Editing an antibody Fv against a YcfA-like protein

The surface covered by this antibody Fv ran across several strands and an adjoining helix of a YcfA-like protein from Cyanobacteriota. All structures and binding outcomes described here were computed, and none was checked by experiment.

Target sequence: MTKLTKLVKRFLSEPSELRFSEVYSLLNAFGYQEIRSSGSHHIFRNAQGQNLVVPKTGGKMVKRTYIKQIVYFLELEKWYAEHQDET

Starting Fv: VH: EVQLVQSGAEVKKPGASVKVSCKASGYNFPFFSMHWVRQAPGQGLEWIGYILPLNGDTTYRRKFQGRVTMTADTSTSTVYMELSSLRSEDTAVYYCARNLNVMIDQFSLDYWGQGTLVTVSS VL: DVQVTQSPSSLSASVGDRVTITCRSSQSIIDEFGINLLSWYLHKPGKAPQLLIYEGSLRASGVPDRFSGSGSGTDFTLTISSLQPEDFATYYCQQSLGGPVTFGQGTKVEIK

Predicted starting complex, target first:
């Protein structure tokens, strides 16, 4: 299982929170780069110019509500099903 | 490819209501706010409001508050705009348009429907 | 409400001309991230509007590089470096920072 596949699996478990660094890494792997931030809000942009905002809570964590939205938005269940047969 | 396909032209009498549909395809529908913009004959573009299909949240321009209702059906990827108590000045082409950005109040409308002519006449 | 005002209201130009349209907002439209919330659209009769420029200066997908946006805060410019036959249209600026979304009154670019 690749490093990215393990990270996606963690998102699919929909934990109560993940570290912002983990969300950052996942978004980077899916083509989103952080362009700016303001307070707790971090704005990411993809190659098509679409912005996505990630709120950080407690100075370092991202809550389940946003993890669920990322799972749904990036279709991570579909992605994982397509990549899990590399055993 | 992203596509927004609107319902056909409508002719209405003053005091009636109209409901225009906008069917979306080619993207993750719930996460992009859908805006409605109209253009009356000889006039510029006028923003009406938006809906976020993910949770049904709406924001309407104050001028339309109380007369407009926007709804979304995620199972069919369709947004509806209903405008009630129609007046002759509501005669316009009505467009649906997708926000480029995801769940944020930064609105740039990158894909538009073909427009729906609503004519209000006695 | 934030108002945006375009200049000129109309202009006549020839294919190959450099065209400049200005948009002025009644207050600064830079958001908390330092992003200018200003977009430009092209609109032809009988067709849907087309996004050209967002965030003041970024070209939308598929927009030719003859279109450029510049400016910041309150003063913005759309430039067409070499006008093509398909560019004869009405152009609108649009802001989204200050309450309701507002469009400029439009600038009609006509063939000379």
């Amino acid at each position: 299982m690749t490093k990215l596949t393990k990270l996606v699996k963690r998102f699919l478990s929909e934990p109560s929170e993940l570290r912002f660094s983990e969300v950052y890494s996942l978004l980077n792997a899916f083509g989103y780069q952080e362009i700016r931030s303001s307070g707790s809000h971090h704005i990411f942009r993809n190659a098509q110019g679409q912005n996505l905002v990630v709120p950080k809570t407690g100075g370092k964590m991202v809550k389940r509500t946003y993890i669920k939205q990322i799972v749904y938005f990036l279709e991570l269940e579909k992605w994982y099903a397509e990549h899990q047969d590399e055993t | 490819e992203v596509q927004l396909v609107q319902s056909g032209a409508e002719v209405k009498k003053p005091g009636a209501s109209v409901k225009v549909s906008c069917k979306a395809s080619g993207y993750n529908f719930p996460f992009f706010s859908m805006h409605w913009v109209r253009q009356a004959p000889g006039q510029g573009l006028e923003w009406i409001g938006y809906i976020l299909p993910l949770n049904g949240d709406t924001t309407y321009r104050r001028k339309f508050q109380g007369r407009v209702t926007m709804t979304a059906d995620t199972s069919t990827s369709t947004v509806y705009m209903e405008l009630s108590s129609l007046r002759s000045e509501d005669t316009a082409v009505y467009y649906c348009a997708r926000n480029l950005n995801v769940m944020i109040d930064q609105f740039s409308l990158d894909y538009w429907g073909q427009g729906t002519l609503v004519t209000v006449s006695s | 409400d934030v108002q945006v005002t375009q200049s000129p209201s109309s202009l006549s130009a020839s294919v190959g001309d450099r065209v400049t349209i200005t948009c002025r907002s009644s207050q600064s439209i830079i958001d908390e991230f330092g992003i200018n919330l200003l977009s430009w659209y092209l609109h032809k009769p009988g067709k849907a509007p087309q996004l050209l420029i967002y965030e003041g200066s970024l070209r939308a997908s598929g927009v030719p590089d003859r279109f450029s946006g510049s400016g910041s805060g309150t003063d913005f410019t759309l430039t067409i470096s070499s006008l093509q036959p398909e560019d004869f249209a009405t152009y609108y600026c649009q802001q989204s920072l200050g309450g309701p979304v507002t469009f400029g009154q439009g600038t009609k670019v006509e063939i000379k």

Binder residues carry the prefix H: or L: for the heavy or light chain, and target residues carry none. Numbering is sequential along each chain. Each round edited the parent sequence, meaning the best design up to that point.

Round 1 combined H:Ser33Ala in CDR-H1 with L:Leu58Arg in CDR-L2. The serine had no stable target contact, and the leucine only grazed Arg45. The variant was predicted to underperform the parent sequence and was discarded. It could not be placed reliably on the target. An arginine near Arg45 might have been repelled, but the two edits were not separated.

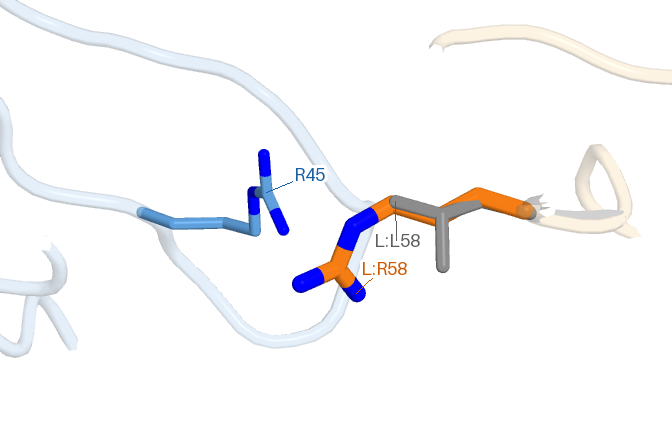
L:Leu58Arg is overlaid on the parent pose, with the old side chain in gray, the new one in orange and target Arg45 in blue. In every panel, a dashed line is a polar contact in that particular model; the description keeps to bonds found in a majority of the models.

Round 2 made L:Glu32Ile in CDR-L1, where the glutamate rested against Ser38. Predicted binding strength grew, and the edit was kept. The backbone of the isoleucine formed a hydrogen bond to Ser38, suggesting that an uncharged, branched side chain helped position the loop.

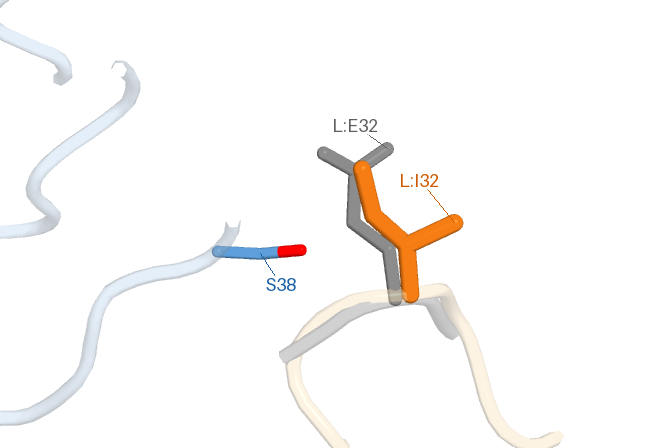
L:Glu32Ile is shown beside target Ser38.

Round 3 tried the adjacent L:Phe33Thr. The phenylalanine lay against Arg36, Ser37, Ser38, His41 and Ile43, with its backbone hydrogen-bonded to Arg36. The variant was dropped, as its modelled binding was far worse. No reliable binding arrangement emerged. Threonine was probably too small and polar to cover the patch that the ring had spanned.

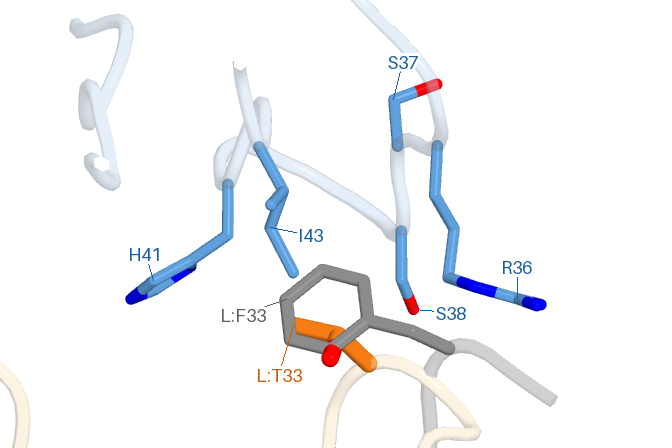
L:Phe33Thr is shown with target Arg36, Ser37, Ser38, His41 and Ile43.

Round 4 made H:Val102Ile in CDR-H3. The valine touched Leu52 and Phe73 and shared a backbone-to-backbone hydrogen bond with Asn51. In the prediction, the variant came out far ahead of the parent sequence, and it was carried forward. Isoleucine kept those contacts and also reached Tyr32 and Gln50. Elsewhere, H:Ile104 gained contact with Asn51, and L:Phe33 with Val53. The extra carbon probably filled spare room in a largely hydrophobic pocket without disturbing the backbone pairing.

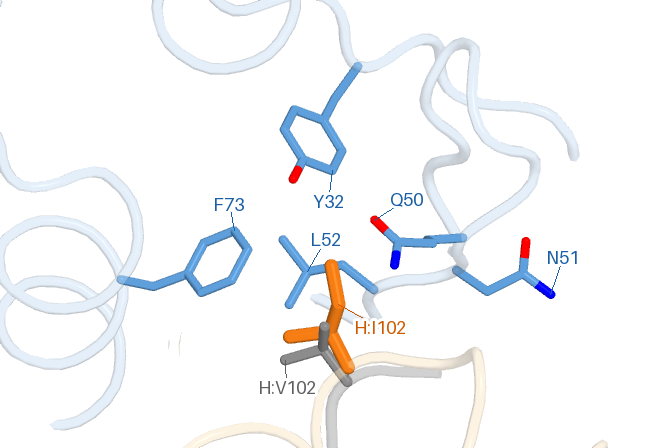
H:Val102Ile is shown with target Tyr32, Gln50, Asn51, Leu52 and Phe73.

Round 5 paired H:Phe32Val in CDR-H1 with H:Asn101Ser in CDR-H3. The phenylalanine contacted Gln50 and Phe73, while the asparagine lay against Asn51 and hydrogen-bonded to its backbone. The pair was predicted to be highly detrimental to binding and was rejected. Valine made no lasting contact, and serine only brushed Asn51. H:Leu100 also lost its packing against Gln50, as did H:Ile102 against Tyr32. The shorter side chains apparently loosened the whole region, although the share due to each was unknown.

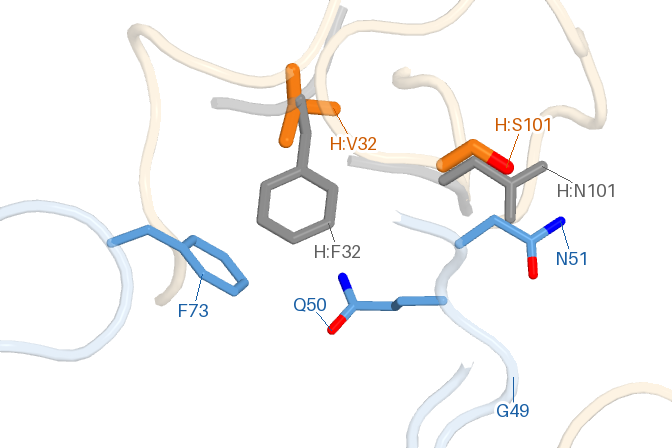
H:Phe32Val and H:Asn101Ser are shown with target Gly49, Gln50, Asn51 and Phe73.

Round 6 tried H:Phe31Tyr in CDR-H1, where the ring sat against Gln69, Tyr72 and Phe73 of the target helix. This binder fell far short of the parent sequence in predicted binding and was set aside. Tyrosine still met both aromatic residues but lost Gln69. Its hydroxyl may have displaced the ring or been costly to bury.

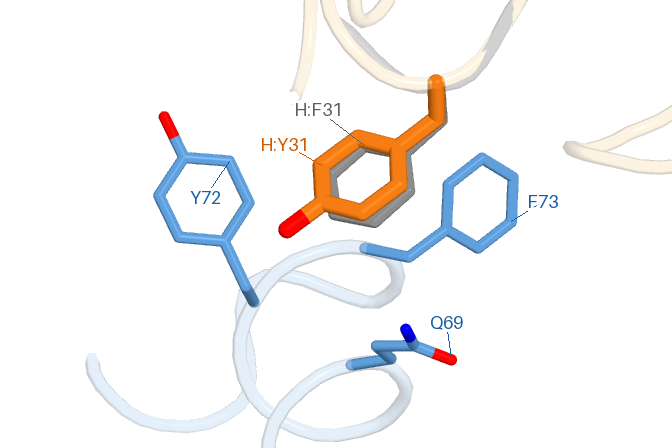
H:Phe31Tyr is shown with target Gln69, Tyr72 and Phe73.

Round 7 combined L:Ile32Tyr with L:Leu58Ile. L:Ile32 touched Ser38 and bonded to it through its own backbone, while L:Leu58 skimmed Arg45. Computed binding strength shrank sharply, and neither edit was kept. Tyrosine retained the Ser38 contacts and added packing and a hydrogen bond with His41, and the new isoleucine still skimmed Arg45. These contacts did not explain the loss or show which edit caused it.

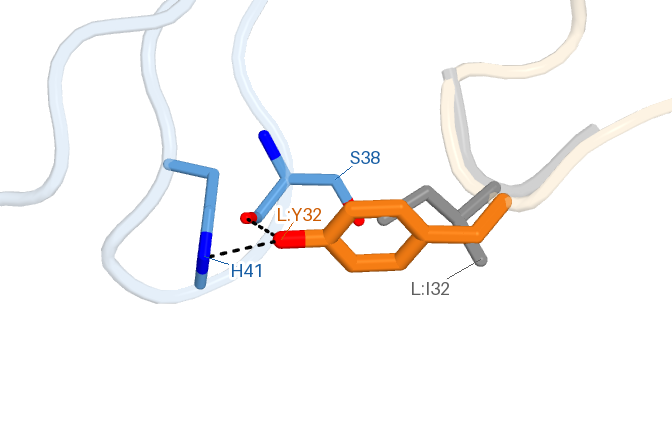
L:Ile32Tyr is shown with target Ser38 and His41.

Round 8 made H:Arg98Ser at the base of CDR-H3, where the arginine had only marginal contact with Gln50. The variant was dropped for much weaker predicted binding. Its position on the target was uncertain. So slight a contact could hardly account for the loss, but an arginine here often supports the shape of CDR-H3, and serine may have removed that support.

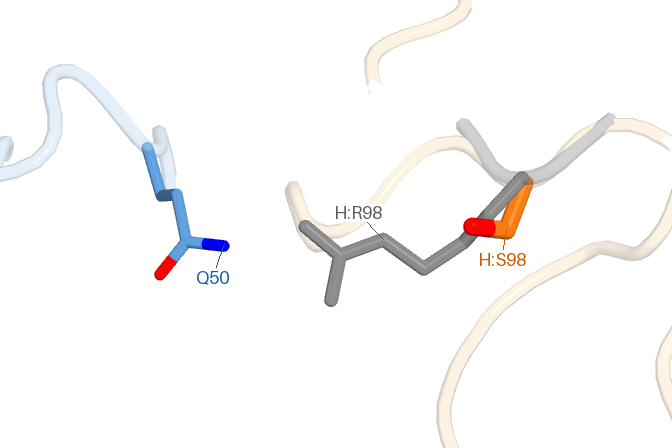
H:Arg98Ser is overlaid on the parent pose beside target Gln50.

Round 9 tried H:Leu100Ile in CDR-H3. The leucine leaned on Gln50 and formed a hydrogen bond to it through its own backbone. The variant was expected to bind on a level with the parent sequence, which was retained. Isoleucine kept the hydrogen bond but lost the packing, while L:Tyr54 gained a hydrogen bond to the backbone of Gly49. The loss and gain may have offset each other.

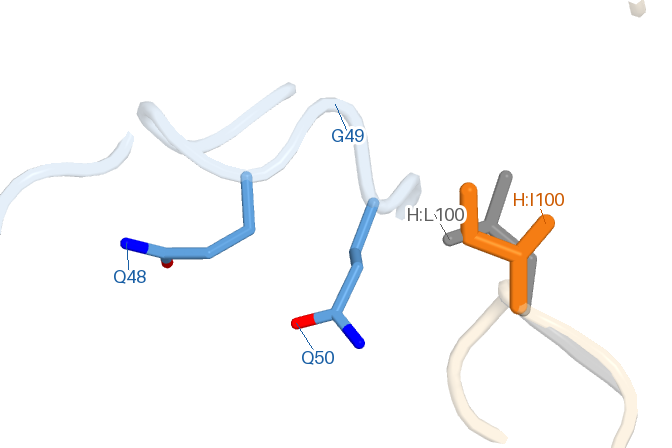
H:Leu100Ile is shown with target Gln48, Gly49 and Gln50.

Round 10 paired H:Asp57Gly in CDR-H2 with L:Ala60Leu in CDR-L2. Neither original residue touched the target consistently. Together the edits were predicted to benefit binding, and both entered the parent sequence. The new residues also lacked stable target contacts, so contacts did not explain the gain. A change in loop shape or overall charge was possible, but neither edit could be credited alone.

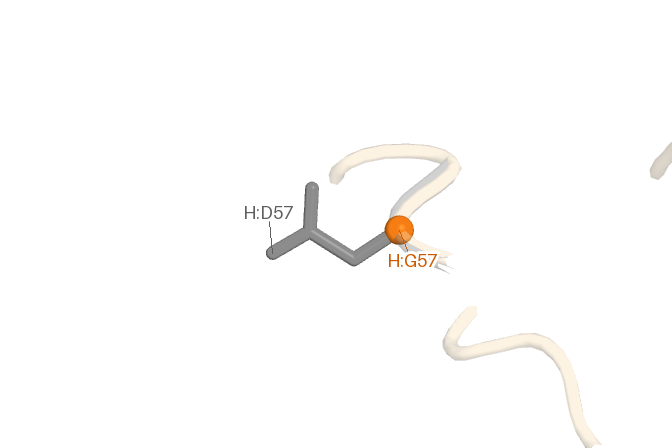
H:Asp57Gly is shown with no target residue close enough to draw.

Round 11 made H:Leu109Phe at a CDR-H3 position with no regular target contact. The variant matched the parent sequence in predicted binding and was not adopted. Phenylalanine did not engage the target either, so its extra bulk was apparently tolerated but unused.

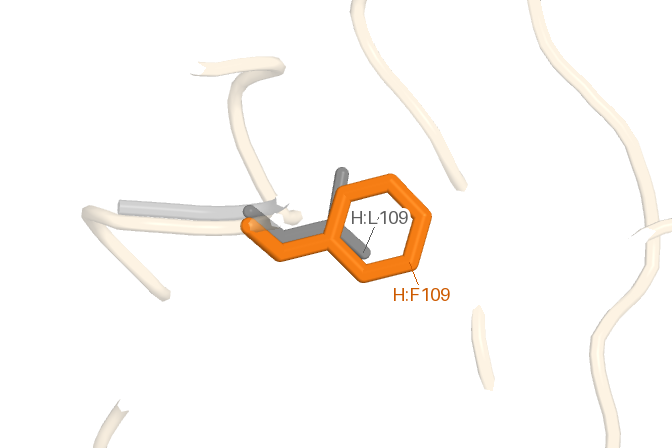
H:Leu109Phe is shown with no target residue nearby.

Round 12 combined H:Asp105Glu in CDR-H3 with L:Gly56Ala in CDR-L2, both at positions without lasting target contact. Modelled binding persisted at about the same strength, and the parent sequence stood. Each side chain gained a carbon, but neither settled against the target.

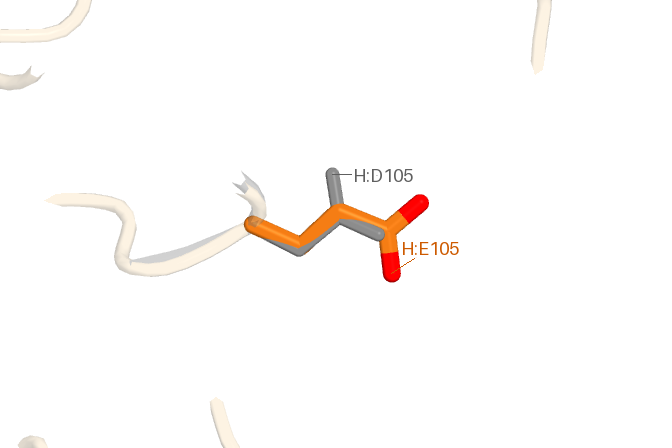
H:Asp105Glu is shown in the paired variant, with no target residue nearby.

Round 13 tried H:Asp105Glu alone, again replacing an aspartate that had no stable partner on the target. The prediction showed no real gain or loss, and the edit was left out. Glutamate kept the charge and found no partner either, which probably made its length unimportant.

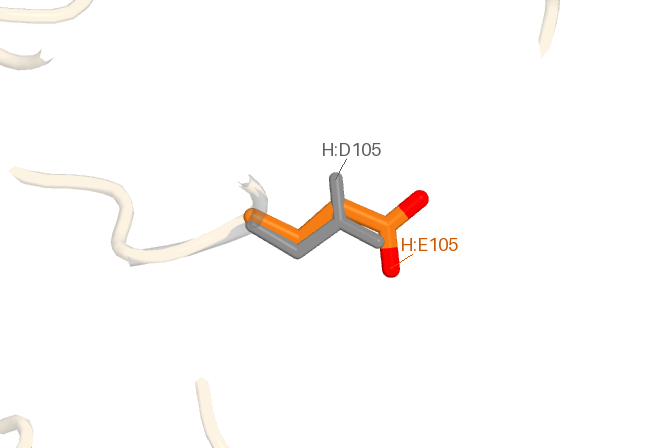
H:Asp105Glu is shown as a single edit, with no target residue nearby.

Round 14 tried L:Gly56Ala alone, at the glycine that had no regular contact with the target. Its computed binding came out level with the parent sequence, and glycine stayed. Alanine added no contact. Since each edit was neutral alone, their pairing was unlikely to have hidden opposing effects.

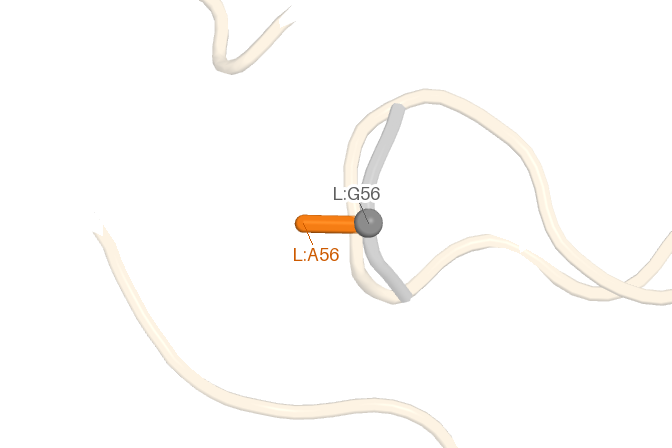
L:Gly56Ala is shown with no target residue close enough to draw.

Round 15 made L:Leu97Tyr in CDR-L3, where the leucine had no consistent target contact. The edit was predicted to be neutral for binding and was not kept. Tyrosine made no stable contact either, probably because this position lay outside the interface.

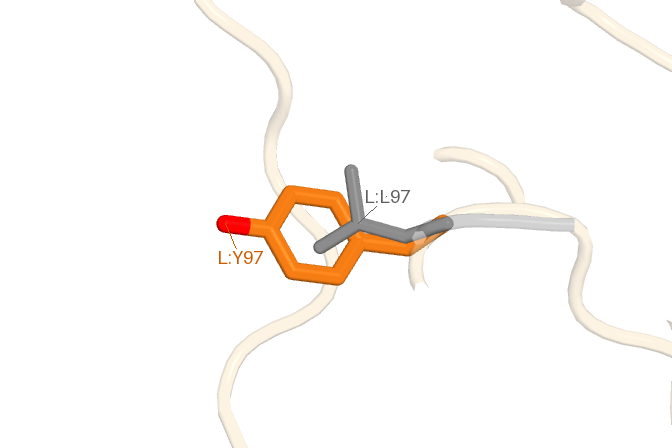
L:Leu97Tyr is shown with no target residue nearby.

The best design overall was the one from round 10, carrying L:Glu32Ile, H:Val102Ile, H:Asp57Gly and L:Ala60Leu. It was predicted to bind far better than the starting Fv, and its interface was modelled with confidence.

Final Fv: VH: EVQLVQSGAEVKKPGASVKVSCKASGYNFPFFSMHWVRQAPGQGLEWIGYILPLNGGTTYRRKFQGRVTMTADTSTSTVYMELSSLRSEDTAVYYCARNLNIMIDQFSLDYWGQGTLVTVSS VL: DVQVTQSPSSLSASVGDRVTITCRSSQSIIDIFGINLLSWYLHKPGKAPQLLIYEGSLRLSGVPDRFSGSGSGTDFTLTISSLQPEDFATYYCQQSLGGPVTFGQGTKVEIK

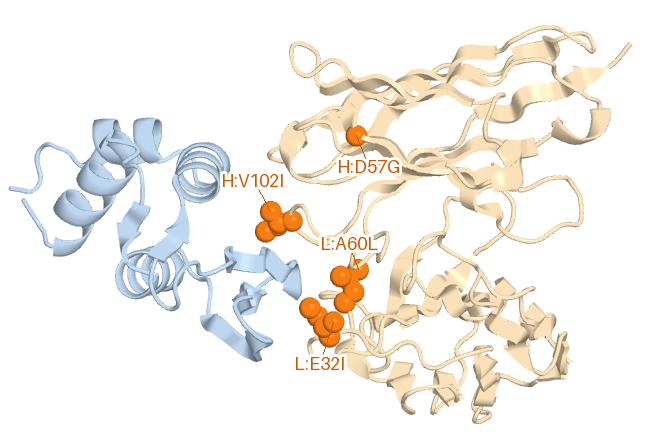
The final complex is shown with the target in pale blue, the binder in pale orange and the side chains that differ from the start as orange spheres.

Against this target, the predictions favored a CDR-H3 that paired its backbone with Asn51 and placed isoleucine, in preference to valine, at H:102 among Tyr32, Leu52 and Phe73. Around it, H:Asn101 and H:Gln106 hydrogen-bonded to Asn51, and either leucine or isoleucine served at H:100. The helix was met by H:Phe31 and H:Phe32. The strand patch from Arg36 to Ile43 favored the broad ring of L:Phe33, with isoleucine beside it at L:32. Hydrogen bonds from H:Asn28 to the helix backbone and a salt bridge from L:Glu55 to Arg45 were present at both start and finish, though no edit tested them.

The predictions argued against threonine at L:33, tyrosine at H:31 and serine at H:98, and against shortening H:Phe32 and H:Asn101 together. Both pairs that altered L:Leu58 also fared worse, without isolating that position. Edits away from the interface were mostly neutral, apart from the favorable pairing of H:Gly57 with L:Leu60. The largest predicted gain came from slightly enlarging a hydrophobic side chain that was already well placed.